Nanobody design against the transcriptional repressor YcgE

The target was the HTH-type transcriptional repressor YcgE from Bacteroidota, possibly a single domain of it: MPYKEPKIEKLFYSMGEVADMFNINASTIRYWEKHFDHLKPRKNNKGNRQFTQKDLDDLKVIYHLLKERGLTIKGAKSKLKQNKNDVVENTEIVERLQKIKSMLNEVKENL

The starting binder was a nanobody (VHH): EVQLVESGGGLVQPGRSLTLSCAASGFTSSVDAMGWYRQAPGKQRELVAAILGRRIYYADSVKGRFTISRDNAKNSIYLQMNSLRPEDTALYYCAKTRGFVPYFTREEYYAYWGQGTQVTVSS

Structure prediction before any mutation:
């Protein structure tokens, strides 16, 4: 079925939209909500989930750990807890890595 | 570090078919959008087809003739081009977004581009 992208950027995405974009079942997303406390999309008055861009970013990280790296739920939780603590303590490291990435992209672009 | 390599272009007669391939290497994710753009001489680059998960976009000019597909195991996308016309003649580029972006038909979100493969449809 052909996709028509909305002209105005959406503030919220439905469960069905998110499942389509990640190519996973809605039940998988609900299961991840139970296991990852930071994934807490709000629900509207009818009880339907409203995913924000932050929720999508959180989902991408979870997806990467579980589906691309193949970690267990427990392993992914442990990794996220470690990274959360590291981000608070290592903001300068993240900024340095982003600068290095930008420099590497500049070199790539000039080839 | 993300590299995109197109292949499959060539010279074909009108009405014939071609399959383009694009292999991605480096930091790739199955949830990032990928797409095919084309640029004919003297024209602006235009999006031909793009894929984000189960969502697929086609330009009106290619609907029903072109099919995009994705093989996550090979980090590749494909463009099956049937019933080719002279107006499909262009340099075809593979492109990929930097990260997850729900708005995968907007060129400004595509950060990685291949060198392009030429498709020429001529008698």

The site combined the target's N-terminal loop, including Y3, acidic E5 and E9, and Y13, with a mostly helical surface formed by E17 to I24 and Q53 to E68. The binder's CDR1 lay by target K60, Y63 and E68, CDR2 covered target D20 and M21, and CDR3 ran from target M21 and F22 to the N-terminal loop. Numbering is sequential along each chain and follows no antibody scheme.

All structures and binding outcomes here were computed, and none was measured. Each design was made from the current lead, meaning the best design up to that point.

R54T changed a CDR2 arginine that formed a salt bridge with target D20 and hydrogen bonds to N23 and the backbone of A19, D20 and I24. Introduced into this binder, it was a large setback for predicted binding. The variant could not be placed reliably on the target. Threonine probably lacked the reach and charge to maintain that network.

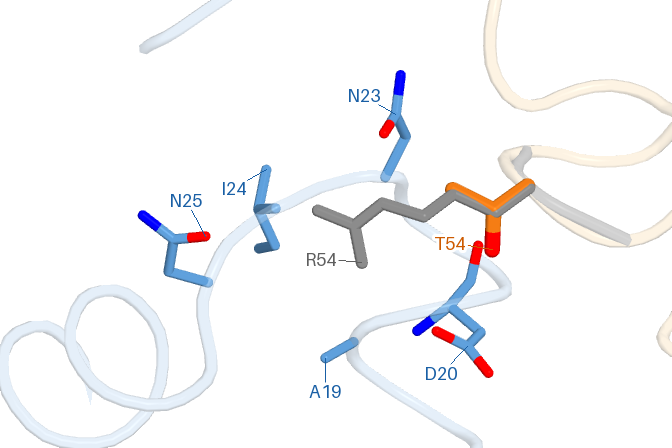
R54T laid onto the earlier pose, with the old side chain gray, the new one orange and target A19, D20, N23 and I24 blue. Each close-up shows one of several predicted models, with close polar atoms joined by dashes; the text follows the consensus of the predictions, so the two can differ.

P102G replaced a CDR3 proline that rested against target Y13 and M21. Against the target, the variant was predicted to perform worse than the current lead. Glycine only grazed those residues, and neighboring binder Y103 lost its hydrogen bond to target Y13 while gaining contact with P6. Proline likely supplied both nonpolar surface and loop rigidity.

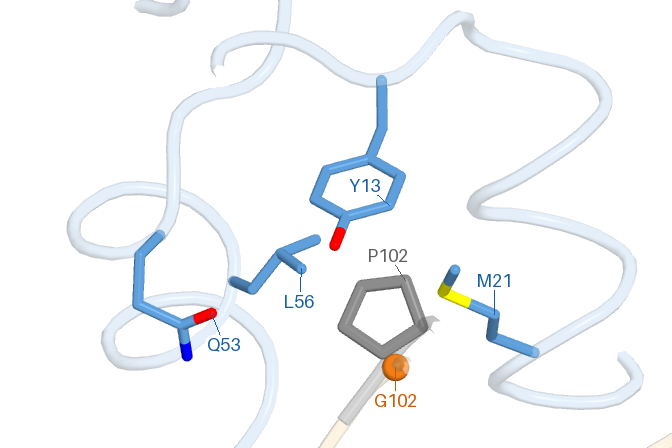
P102G with target Y13, M21, Q53 and L56.

R106S removed a CDR3 arginine that paired with target E5 and E9 and hydrogen-bonded to the backbone of P6 and K7. Introducing it sharply lowered predicted affinity. No dependable pose emerged, which suggested that this acidic loop needed a long, positive partner.

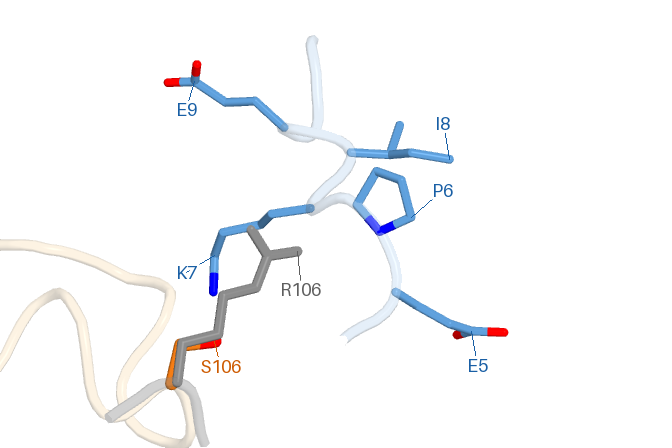
R106S with target E5 through E9.

R106T put threonine in place of the same arginine, between target E5 and E9. This change was a major setback for modelled binding. The pose was again uncertain, and threonine's extra methyl group apparently offered no substitute for arginine's charge and hydrogen bonds.

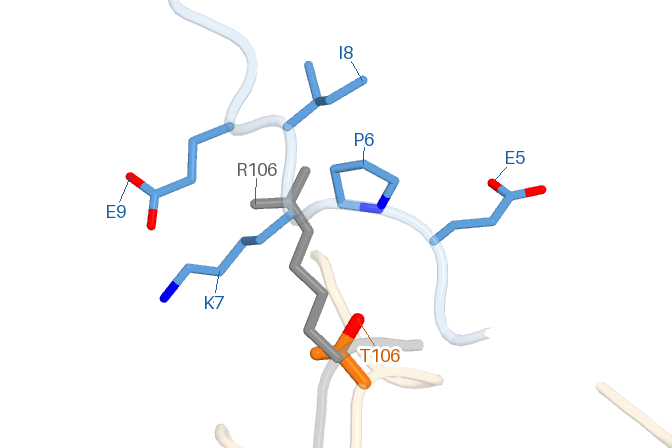
R106T with target E5 through E9.

F104I/Y109K altered CDR3, where F104 lay against target Y3 and bonded through its backbone to E5, and binder Y109 hydrogen-bonded to target E9. The variant was predicted to perform better than the current lead, and both changes were carried forward. I104 kept the old contacts, while K109 found no steady partner. Binder R55 gained a hydrogen bond to target Y3 and binder Y103 settled against target P6 and Y13, although some contacts lapsed, including binder R106's salt bridge to target E5. Lysine may have suited the acidic surroundings, but neither change could be credited alone.

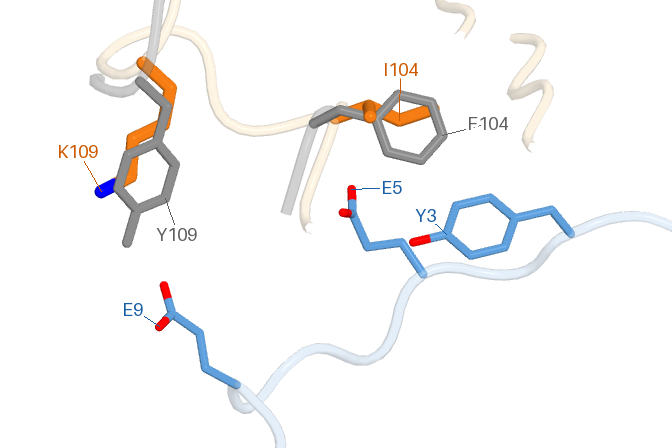
F104I/Y109K with target Y3, E5 and E9.

R55I replaced a CDR2 arginine that formed a salt bridge with target E17, hydrogen-bonded to Y3 and leaned on Y3 and M21. Introducing it lowered the expected affinity. Isoleucine touched target Y3, D20 and M21, but nonpolar contact seemingly could not make up for the lost polar bonds.

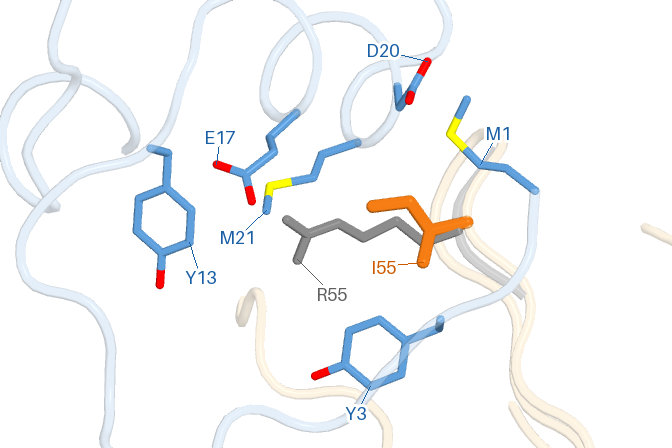
R55I with target Y3, E17, D20 and M21.

G99S added a side chain to a CDR3 position with no consistent target contact. The change was an improvement for predicted binding and joined the lead. Serine only brushed target K60 and E109. Elsewhere, binder P102 regained target M21, and binder R106 and K109 formed salt bridges with target E5 and E9, respectively. Replacing flexible glycine may have steadied the loop.

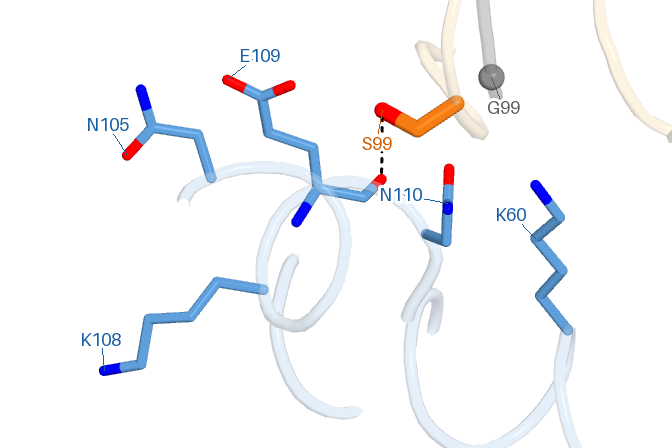
G99S with target K60 and E109.

L52H changed a CDR2 leucine that sat against target M21. In the prediction, this variant performed worse than the current lead. Histidine still touched M21, but the salt bridges from binder R55 to target E17 and binder K109 to target E9 disappeared. A polar ring was probably a poorer neighbor for methionine.

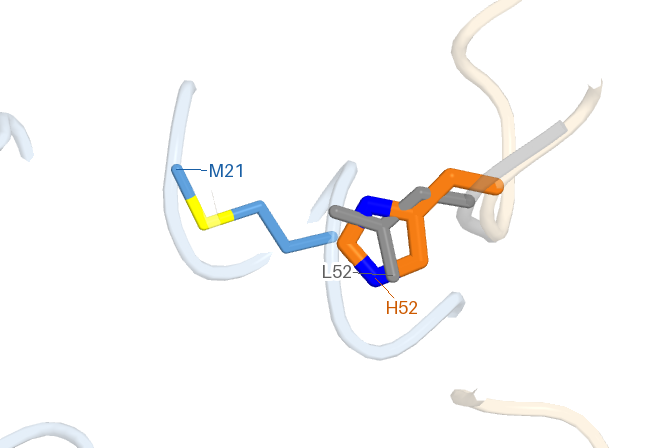
L52H with target M21.

Y103W enlarged a CDR3 tyrosine that contacted target E5, E9 and Y13 and hydrogen-bonded to Y13 and the K10 backbone. Introducing it reduced computed affinity. Tryptophan spread across target E5, P6, I8, E9 and K10 and kept the bond to Y13, but lost the packing on Y13 and the backbone bond. Tyrosine's particular fit appeared to matter more than added surface.

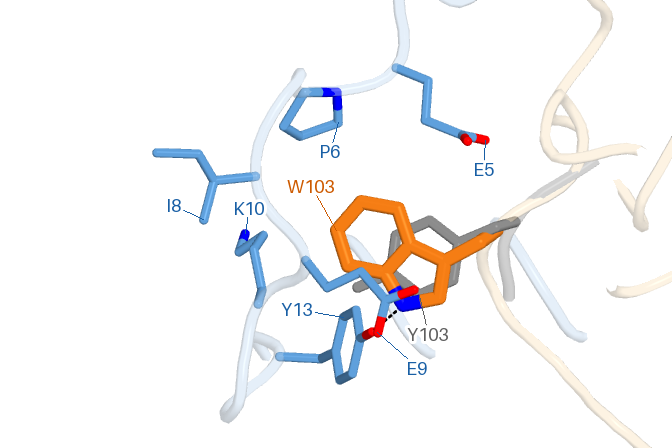
Y103W with target E5, P6, I8, E9, K10 and Y13.

V31I lengthened a CDR1 valine nestled against target F22, K60 and Y63. It was an improvement for modelled binding and was kept. Isoleucine contacted F22 and Y63 but no longer K60. Binder G53 and F100 gained backbone hydrogen bonds to target M21 and Q53, respectively, while binder S29 lost its bond to target E68. The larger side chain may have fitted the aromatic patch better and subtly reseated the binder.

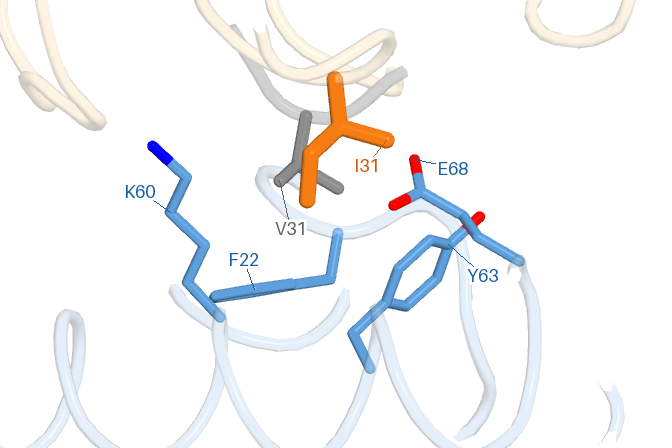
V31I with target F22, K60, Y63 and E68.

R54Q exchanged the arginine engaging target A19, D20, N23 and I24 for a neutral amide. Against the target, the variant was predicted to perform far worse than the current lead. Glutamine stayed in contact with D20 and N23 but lost the salt bridge and the bonds to the A19 and I24 backbone. Together with R54T, this pointed to a need for arginine's charged tip, which can donate hydrogen bonds in several directions.

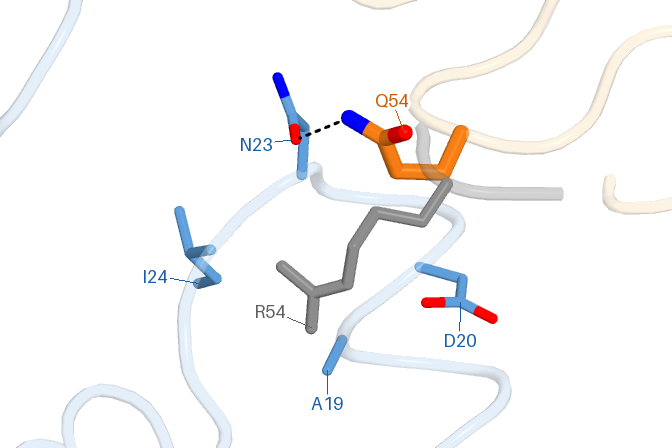
R54Q with target A19, D20, N23 and I24.

R55L substituted leucine for the arginine touching target Y3, E17 and M21. Introducing it greatly lowered predicted affinity. Leucine met target M1, Y3 and D20 without arginine's polar bonds, and the backbone bonds gained with V31I vanished. A hydrophobic side chain probably suited this acidic edge poorly.

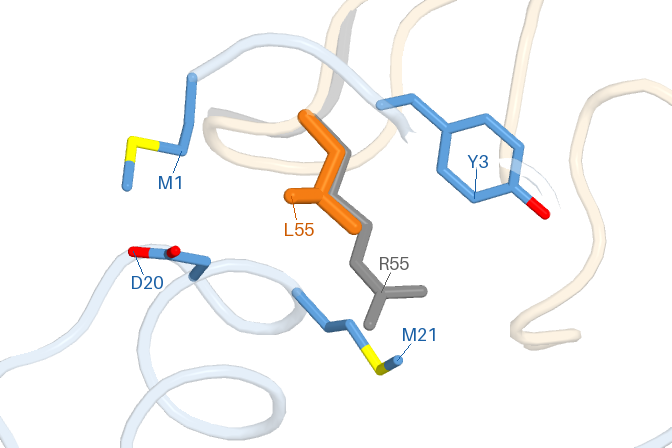
R55L, with the old binder laid onto the new pose, beside target M1, Y3, D20 and M21.

I104V shortened the CDR3 residue that lay on target Y3 and bonded through its backbone to E5. The change was a setback for computed binding. Valine kept the backbone bond but lost Y3, presumably because it was too short to reach the ring.

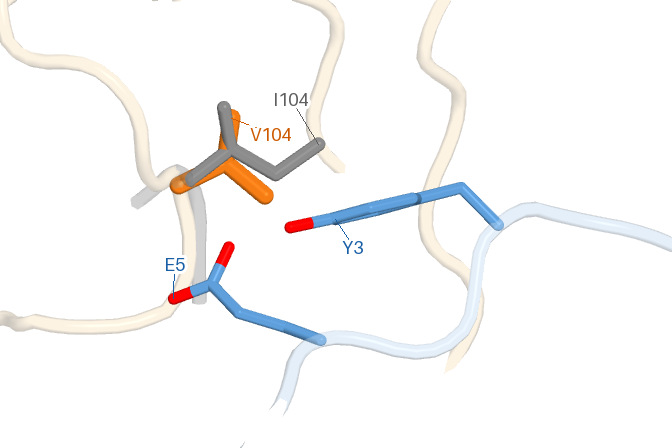
I104V with target Y3 and E5.

R55I was tried again, now in a lead carrying G99S and V31I, where the arginine still engaged target Y3, E17 and M21. The variant was predicted to perform far worse than the current lead. Isoleucine again touched Y3, D20 and M21 without a salt bridge. The backbone bonds from binder G53 and F100 were also lost, which may explain the steeper cost this time.

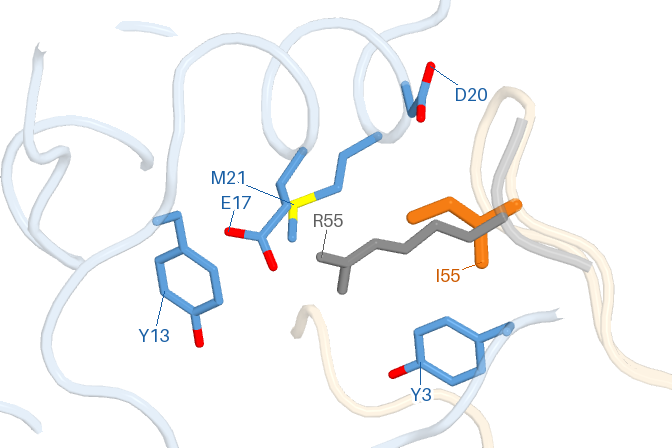
R55I with target Y3, Y13, E17, D20 and M21.

S99Q lengthened the CDR3 serine that skimmed target K60. Introducing it left predicted affinity about the same, and serine stayed in the lead. Glutamine likewise only grazed K60, consistent with this position shaping the loop more than gripping the target.

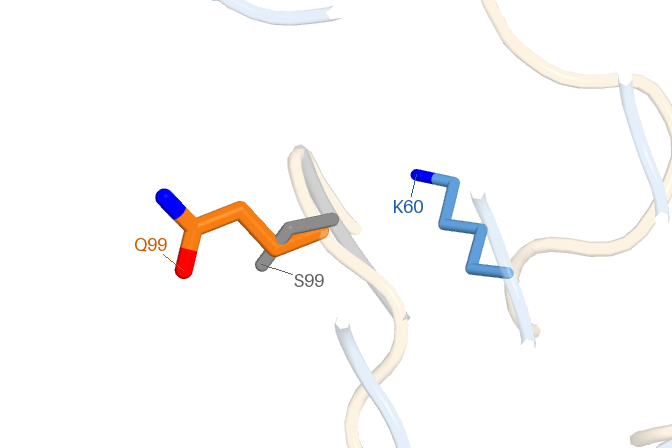
S99Q, with the old binder laid onto the new pose, beside target K60.

I104K placed a charge where isoleucine lay against target Y3 and bonded through its backbone to E5. It was a severe setback for predicted binding. No trustworthy pose was found. Despite the nearby acidic residues, this position seemed to call for hydrophobic bulk.

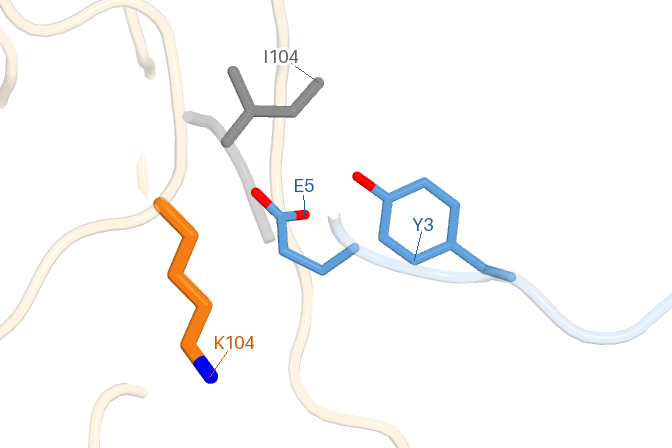
I104K with target Y3 and E5.

I31V/Y57D reverted the isoleucine on target F22 and Y63 and replaced a CDR2 tyrosine that lightly touched target Y3. In the model, the variant performed much worse than the current lead. Valine restored the earlier CDR1 contacts, the backbone bonds from binder G53 and F100 disappeared, and aspartate sat loosely by target Y3 and E5. The reversion probably surrendered the earlier gain, and repulsion from E5 may have added to the loss, though Y57D was never tested alone.

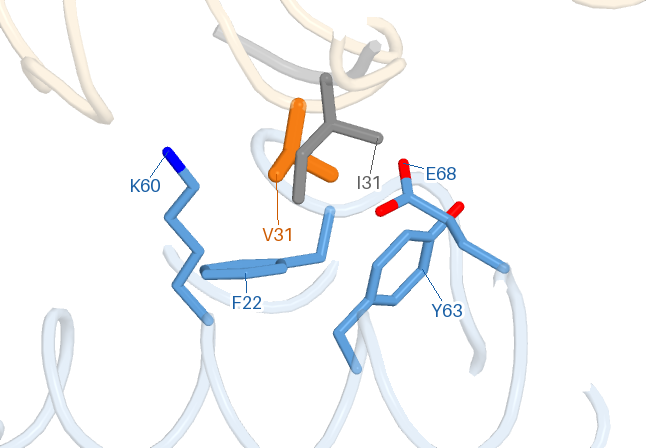
I31V with target F22, K60, Y63 and E68.

F100V shrank a CDR3 phenylalanine that pressed on target M21, F22 and K60 and bonded through its backbone to Q53. Introducing it steeply lowered expected affinity. Valine kept that bond and touched target F22, L56 and K60 but lost M21, likely leaving the hydrophobic patch underfilled.

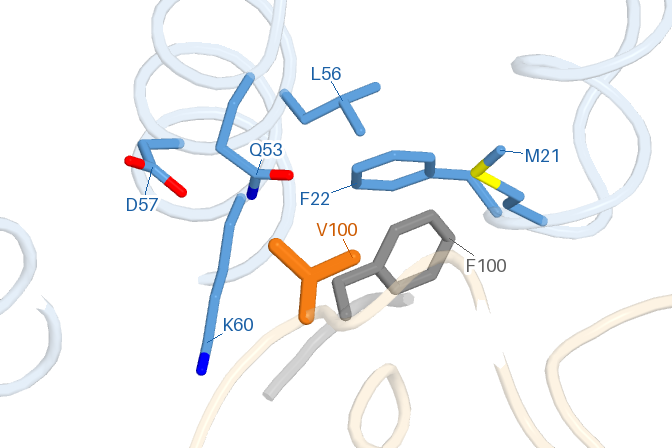
F100V with target M21, F22, Q53, L56 and K60.

F100L swapped the same ring, seated on target M21, F22 and K60, for leucine. The change was a setback for predicted binding, though a milder one than valine. Leucine contacted target F22 and L56 and kept the Q53 bond, but missed M21 and K60. The series suggested that greater size, and perhaps aromatic shape, helped here.

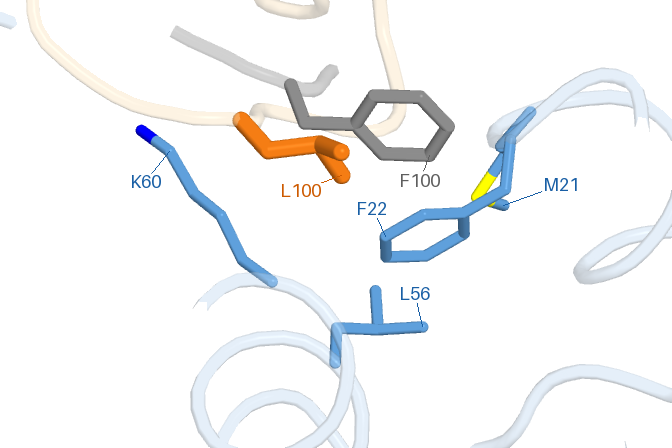
F100L with target M21, F22, L56 and K60.

The best design overall was V31I/G99S/F104I/Y109K, which had a confidently modelled interface and was predicted to bind far better than the start: EVQLVESGGGLVQPGRSLTLSCAASGFTSSIDAMGWYRQAPGKQRELVAAILGRRIYYADSVKGRFTISRDNAKNSIYLQMNSLRPEDTALYYCAKTRSFVPYITREEKYAYWGQGTQVTVSS

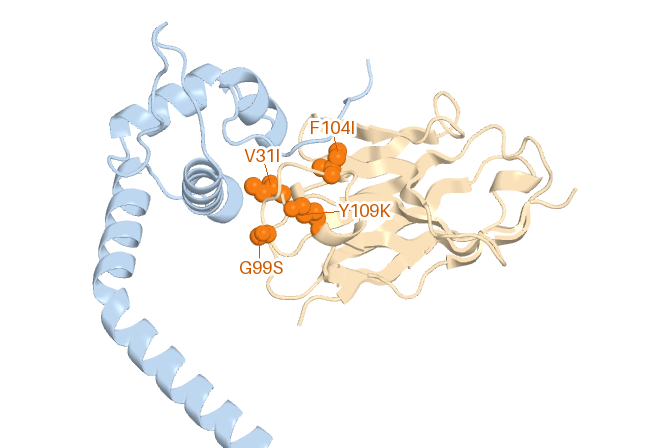
The final complex, with the target pale blue, the binder pale orange and side chains that differ from the start as orange spheres.

For this target, the predictions favored binder arginines facing the acidic residues: R54 at target D20, R55 at target E17 and R106 at target E5 and E9. Between them they favored a hydrophobic core around target M21 and F22, built from binder I31, L52, F100 and P102. Along the target's N-terminal loop, they preferred tyrosine to tryptophan at binder position 103, and a nonpolar side chain at 104 long enough to reach target Y3. Serine or glutamine served at binder position 99, and binder K109 paired with target E9, although its own contribution was not isolated. The predictions argued against neutral replacements for the arginines, smaller side chains at binder position 100, valine at 104, glycine at 99 or 102, and polar or charged residues at 52 and 104.